User: What surface of rubredoxin from Dyella does this antibody Fv cover at the start?
Target: MTPACADGVLCTCCGRLYEASKGCPSIGIPAGTPWEDIPMNWRCPDCGAGRSSFESVEVIYQKAYCVLAEF
Starting design: VH: QVHLVQSGSELKKPGASVKVSCKASGYLSTDSAMKWVRQAPGQGLEWMGWIFIKYAVPAYAQGFTGRFVFSLDTSVDTAFLEISSLKTEDTGIYYCATLVEVEVPGSPGKKEKVEVWGRGTLVTVSS VL: QSVLTQPPSASGTPGQSVNISCSGSSSNIGSQPVYWYQQLPGTAPKLLIYRDNERPSGVPDRFSGSKSDTSASLAISGLRSEDEADYYCATTDSSDYSQLFGGGTKLTVL

Predicted structure:
Amino acid sequence: MTPACADGVLCTCCGRLYEASKGCPSIGIPAGTPWEDIPMNWRCPDCGAGRSSFESVEVIYQKAYCVLAEF
Amino acid sequence: QVHLVQSGSELKKPGASVKVSCKASGYLSTDSAMKWVRQAPGQGLEWMGWIFIKYAVPAYAQGFTGRFVFSLDTSVDTAFLEISSLKTEDTGIYYCATLVEVEVPGSPGKKEKVEVWGRGTLVTVSS
Amino acid sequence: QSVLTQPPSASGTPGQSVNISCSGSSSNIGSQPVYWYQQLPGTAPKLLIYRDNERPSGVPDRFSGSKSDTSASLAISGLRSEDEADYYCATTDSSDYSQLFGGGTKLTVL
């Protein structure tokens, strides 16, 4: 079961999930802010990795399933 | 506050299987991942991979894509590591670790994440 | 492909300072956050430093981290006998999302 409706992105450095519905208000990103609207200088609140270290839940999910299924 | 309680030591023969549990005493943060780390006797730390908690999706480090399975039972806030077809080189201590939210002392309503580790599970594989 | 290289051992006397180095590459230390862990004998690792140079609550300020180009360093000032432990640097490889640990440094306090 692929969570096709998941719009989250994951920090590939620490596993932090960003969801637009929650935003990141403690550092000035209001709830409802789409990922594409996040400032380019924004960093993961947990580990400090830049935006380029985040990857969509769907891509992460596909890689995990493909690795196990390719045999 | 939040602790990761791992299951007890295991003594196994080559070819057997083992399942290590890692239970949170509170609840797991769904915006975090659970990491698994191996340490062979007298050796350093080796990252095995992680499982993303909200979606229960595992990702494995290279070298751990075969006999190793991460899983999660959120109804009891427990992560599992299963190792099949055990080999003597699988002997070591297996740790789980995750980020948990705690309140910042002296700042009501403010929270921070801290990284907590289980105490480790010794798995000994010996003929 | 990428490896984090630490000296296998370090030593110091109580009250002095020691630095533990960690060498990497542009795909890891040069572009990703660096962590440091302390592992006391017989215990699980404990996070000392994250975000290159930040300390979690409860970690004394005599532990400090720094990073320049593709290398990181853990500095421990005012050495105490309880600092005798193994120390690991860690970071992420930007190419495959894996985490890397350095080989570890055994610190002896004489």

Reply: It covers the target's cysteine-bearing loops, the strands beside them and a hydrophobic helical patch. All structures and binding outcomes here are predicted by a model, not measured. HC and LC mark the binder's heavy and light chains, each numbered sequentially.

User: HC L99, in CDR-H3, rests against target D46. What is the predicted binding consequence of L to F at position 99?

Reply: None. The ring adds target C14 and C47, and LC Y50 also reaches C47, but the extra contact apparently buys nothing. The parent sequence, meaning the best design so far, keeps leucine.

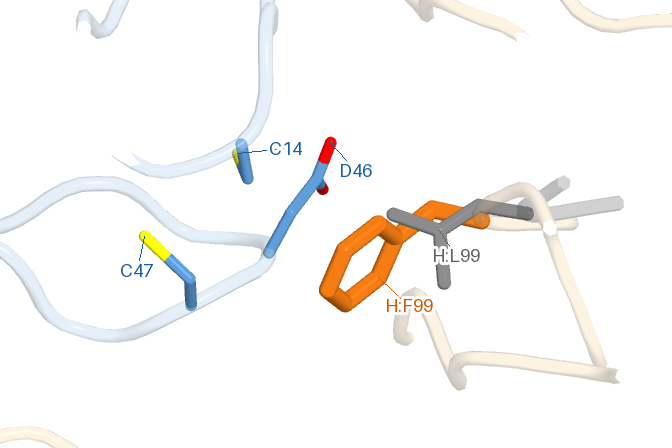
HC L to F at position 99 near target C14, D46 and C47, with the old side chain gray, the new one orange and target residues blue. Each close-up shows one of several predicted models, with close polar atoms joined by dashes; the text goes by what most predictions agree on, which may be fewer bonds.

User: LC Q99, in CDR-L3, hydrogen-bonds to the backbone of target C13. Does Q to W at position 99 outperform the parent sequence?

Reply: No, they are predicted to perform alike. Tryptophan keeps the bond and packs against C13, while HC V57 reaches target P3. The indole NH plausibly substitutes for the amide. Glutamine stays.

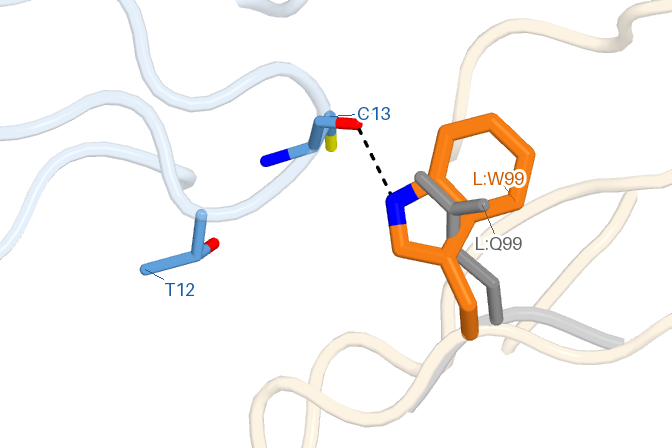
LC Q to W at position 99, with target T12 and C13.

User: HC Y55, in CDR-H2, lies against target P3, A6, L17 and V57. Does Y to F at position 55 give the target a stronger partner?

Reply: No, an equivalent one in the prediction. Phenylalanine holds L17 and V57 but loses P3 and A6, suggesting the hydroxyl is dispensable. The change is not kept.

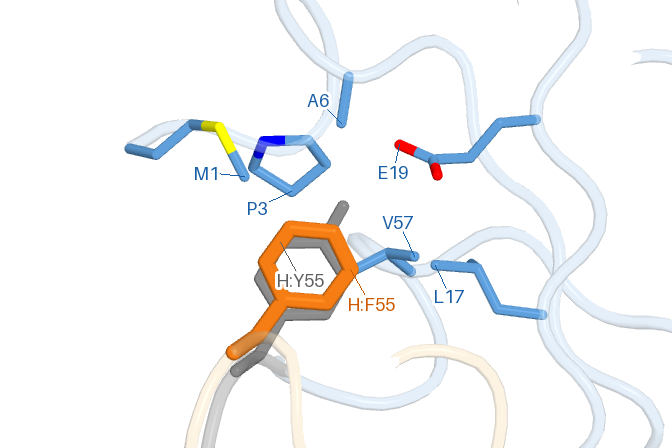
HC Y to F at position 55, with target residues including P3, A6, L17 and V57.

User: Framework residue LC Y50 only grazes target D46. Is Y to K at position 50 likely to harm binding?

Reply: No, it is predicted to be neutral. Lysine finds no lasting contact, so its charge seems to go unused, although HC L99 gains target C14 and LC R51 bonds to the backbone of target C47. Tyrosine stays.

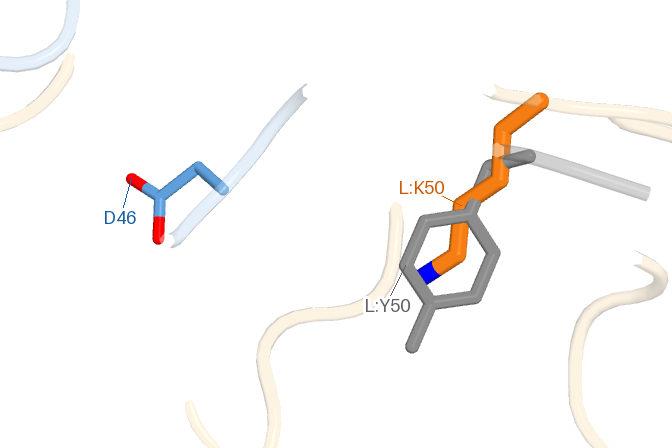
LC Y to K at position 50, with target D46.

User: HC K113, in CDR-H3, packs and forms a salt bridge with target D46, but also sits near the positive target R16. Evaluate K to D at position 113: better binder, worse or equivalent?

Reply: A far worse binder, by prediction, with no reliable pose. Aspartate probably turns attraction to D46 into repulsion, outweighing any benefit near R16. Lysine stays.

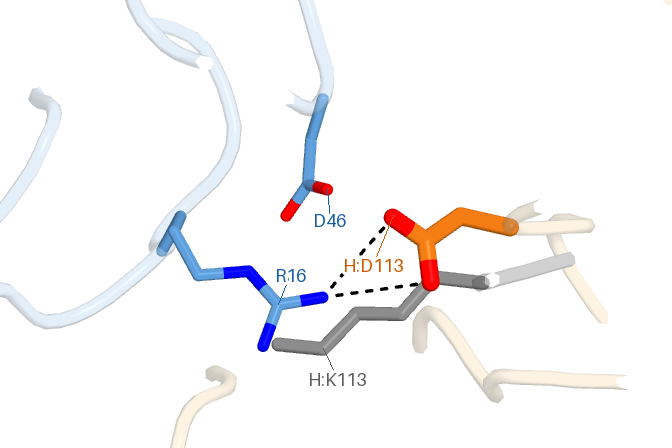
HC K to D at position 113, with target R16 and D46.

User: HC S32, in CDR-H1, brushes target G15. What does S to Y at position 32 do to predicted binding?

Reply: Decline. The mutant has no dependable pose to inspect, but a large ring may not fit so close to the target backbone. It is dropped.

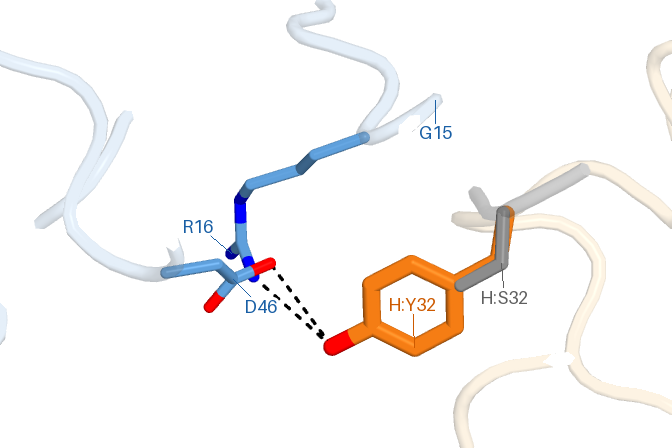
HC S to Y at position 32, with target G15, R16 and D46.

User: HC V57, in CDR-H2, touches target Y61. Does V to I at position 57 outperform the parent sequence?

Reply: Yes, it is predicted to. Isoleucine keeps Y61 and adds target I60, so its extra carbon probably fills space against the hydrophobic helix. This mutant becomes the parent sequence.

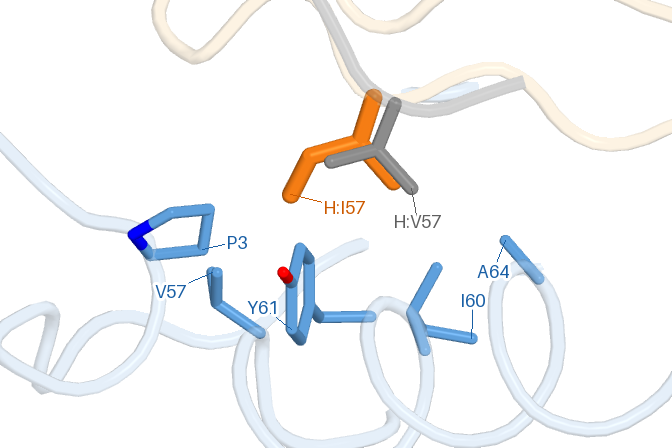
HC V to I at position 57, with target residues including I60, Y61 and A64.

User: Next door, HC P58 has only a glancing contact with target A64. Does P to K at position 58 make a stronger partner?

Reply: No, a much weaker one is predicted, and the complex cannot be placed with confidence. So slight a contact hardly explains that; proline may instead hold CDR-H2 in shape. It stays.

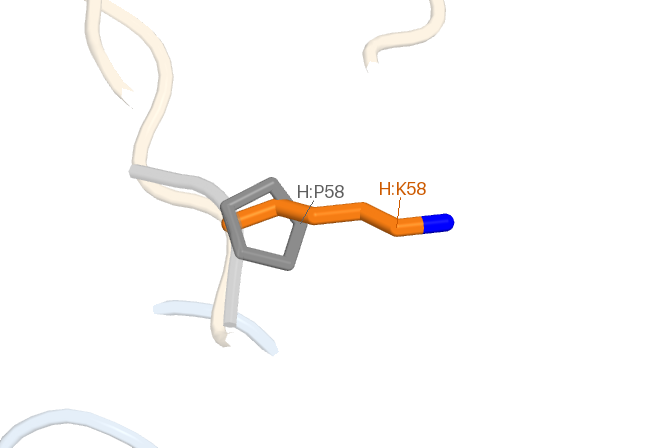
HC P to K at position 58, laid onto the earlier pose, with no target residue near enough to draw.

User: Consider HC D to I at position 31, LC R to Q at position 51 and LC Q to F at position 99 together. HC D31 packs and forms a salt bridge with target R16, and pairs backbones with target L17. LC R51 bonds to the target's P45 backbone and lies against C47 and G48. LC Q99 now bonds to the target's T12 backbone. Is this likely to be harmful?

Reply: Yes, very harmful in the prediction, leaving no trustworthy pose. The changes remove a salt bridge and hydrogen-bond donors, a plausible cause, but none can be blamed individually. All are discarded.

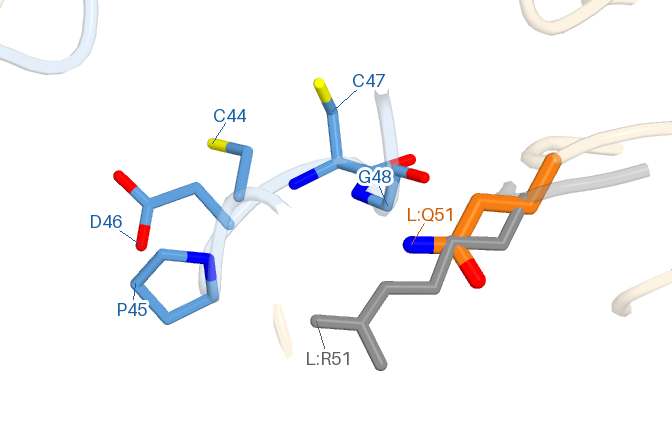
LC R to Q at position 51, with target C44, P45, D46, C47 and G48.

User: LC Y97, in CDR-L3, leans on target T12. Evaluate Y to H at position 97: better, worse or equivalent?

Reply: A better binder, as modelled. Histidine still packs against T12 and now hydrogen-bonds to it. The smaller ring probably positions a nitrogen well for this polar residue. The parent sequence takes the change.

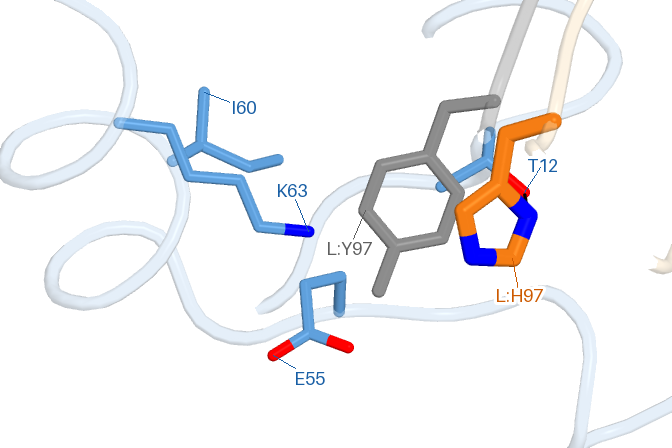
LC Y to H at position 97, with target T12, E55, I60 and K63.

User: HC T30, in CDR-H1, skims target L17. What is the predicted effect of T to E at position 30?

Reply: None. Glutamate only brushes target L17 and K22, forming no salt bridge, so the position seems peripheral. Threonine stays.

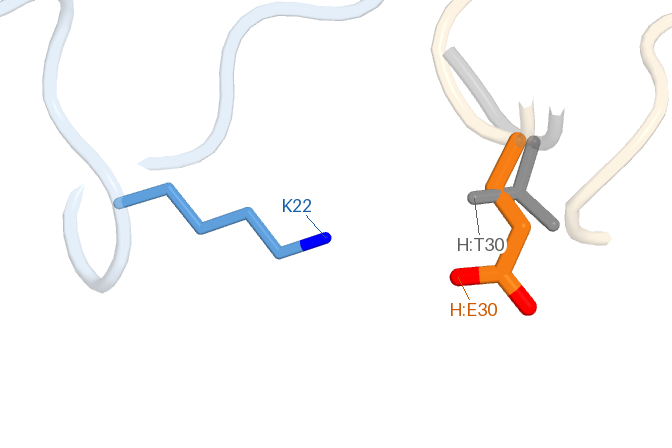
HC T to E at position 30, with target K22.

User: Take HC S to N at position 32, HC A to L at position 33 and LC Q to W at position 99. Both HC residues scarcely reach target G15, while LC Q99 bonds to the backbone of target T12 and C13. Does this mutant outperform the parent sequence?

Reply: Yes, it does in the prediction, and all three changes are carried forward. HC N32 pairs backbones with G15, HC L33 packs against target C14 and G15, and LC W99 bonds to the T12 backbone and covers C13. HC K35 gains a bond to the C13 backbone and HC W50 reaches target L10 and I60, while HC D31 lets go of target R16 and L17.

A closer fit around the cysteine loop may outweigh that loss. Tryptophan alone was neutral in an earlier parent sequence, which hints at the HC pair, but no single change can be credited.

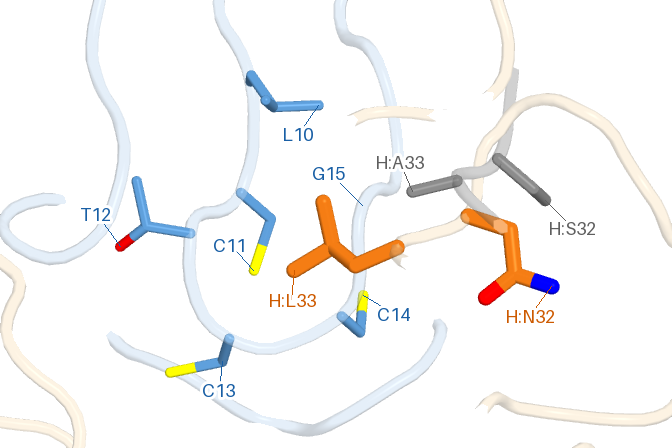
HC S to N at position 32 and A to L at position 33, with target L10 through G15.

User: LC Q32, in CDR-L1, hydrogen-bonds to target S53. Does Q to N at position 32 give a stronger partner?

Reply: No, an equivalent one is expected. The shorter amide keeps the bond, so either length seems to serve. LC S94 gains bonds to target S52 and S53, while HC K35 loses its bond to target C13. Glutamine stays.

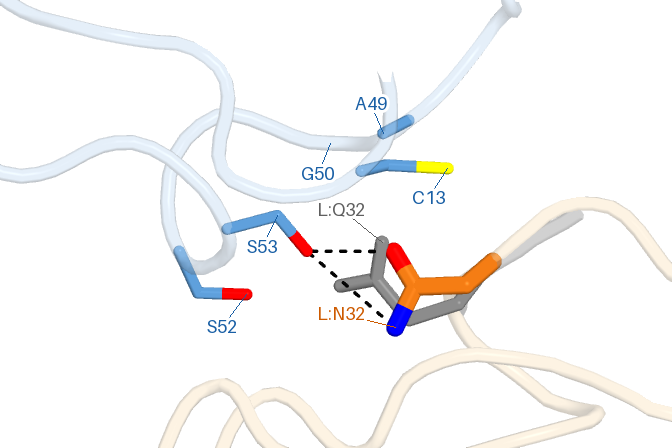
LC Q to N at position 32, with target residues including S52 and S53.

User: Consider HC F to Y at position 52, LC H to Y at position 97 and LC W to Y at position 99. HC F52 rests on target L10 and L17. LC H97 contacts target T12, S53 and E55 and bonds to the S52 backbone. LC W99 bonds to the target's T12 backbone and covers C13. Is this likely to be harmful?

Reply: Yes, harm is predicted. HC Y52 keeps only L10. LC Y97 packs against T12 and E55 and bonds to E55, but loses S52 and S53, and LC Y99 has no stable contact. HC K54 no longer sits near the like-charged target K22, yet the lost contacts seem to matter more. The earlier preference for histidine makes position 97 a suspect, though the effects cannot be separated. Nothing is kept.

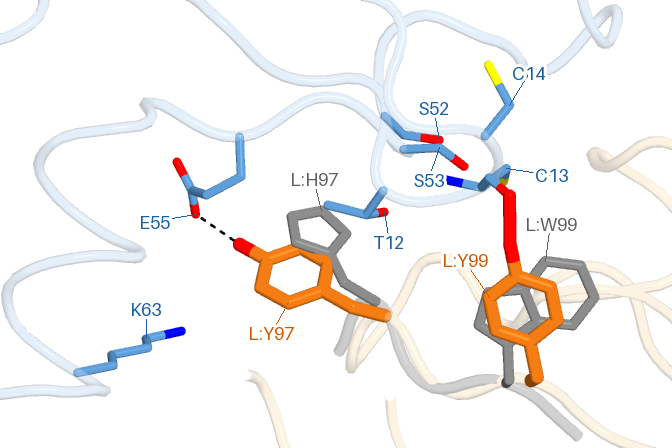
LC H to Y at position 97 and W to Y at position 99, with target residues including T12, C13, S52, S53 and E55.

User: Evaluate HC L to Y at position 33, HC Y to V at position 55 and LC T to R at position 92. HC L33 packs against target C14 and G15, HC Y55 against target P3 and V57, and LC T92 against target C13. Better, worse or equivalent?

Reply: Far worse in the prediction, with no credible pose. Tyrosine and arginine may crowd the cysteine loop, and valine gives up an aromatic surface, but their shares are unknown. The parent sequence stands.

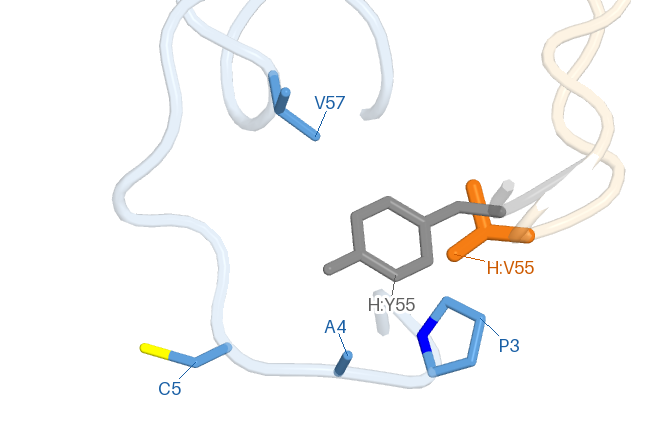
HC Y to V at position 55, laid onto the earlier pose, with target P3, A4, C5 and V57.

User: Which design is best overall?

Reply: The one carrying HC N32, L33 and I57 with LC H97 and W99. It is predicted to bind far better than the start, with moderate confidence in the interface.
Final design: VH: QVHLVQSGSELKKPGASVKVSCKASGYLSTDNLMKWVRQAPGQGLEWMGWIFIKYAIPAYAQGFTGRFVFSLDTSVDTAFLEISSLKTEDTGIYYCATLVEVEVPGSPGKKEKVEVWGRGTLVTVSS VL: QSVLTQPPSASGTPGQSVNISCSGSSSNIGSQPVYWYQQLPGTAPKLLIYRDNERPSGVPDRFSGSKSDTSASLAISGLRSEDEADYYCATTDSSDHSWLFGGGTKLTVL

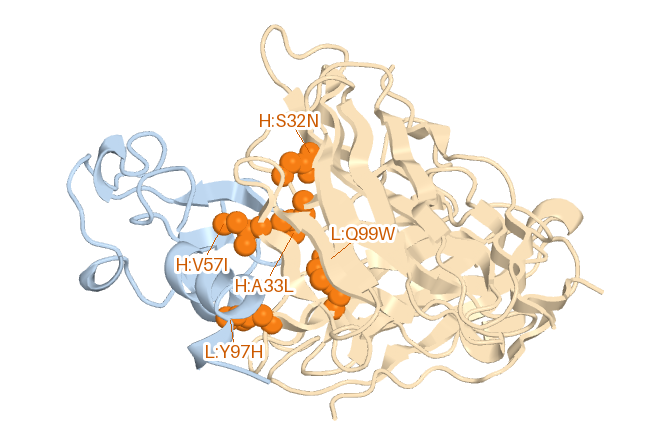
The final complex, target pale blue and binder pale orange, with side chains that differ from the start as orange spheres.

User: What does this target want from a binder?

Reply: The predictions favor a snug fit around target T12 to G15, combining packing with backbone hydrogen bonds. HC N32, L33 and K35 and LC T92 and W99 supply that as a group, and LC H97 suits the polar edge better than tyrosine.

They also favor hydrophobic cover: HC W50 and F52 over target L10, an aromatic ring at HC 55 by target V57, and isoleucine at HC 57 against target I60 and Y61, with HC P58 retained beside it. Around target D46, they favor a positive HC K113, while LC R51 bonds to the backbone. An amide at LC 32 serves target S53.

They disfavor a negative charge facing D46, lysine in place of HC P58, and tyrosine at HC 32. Other bulky additions beside the cysteine loop deserve caution, though they fare badly only in combination. Extra bulk at HC 99 or new charges at HC 30 and LC 50 bring no predicted gain.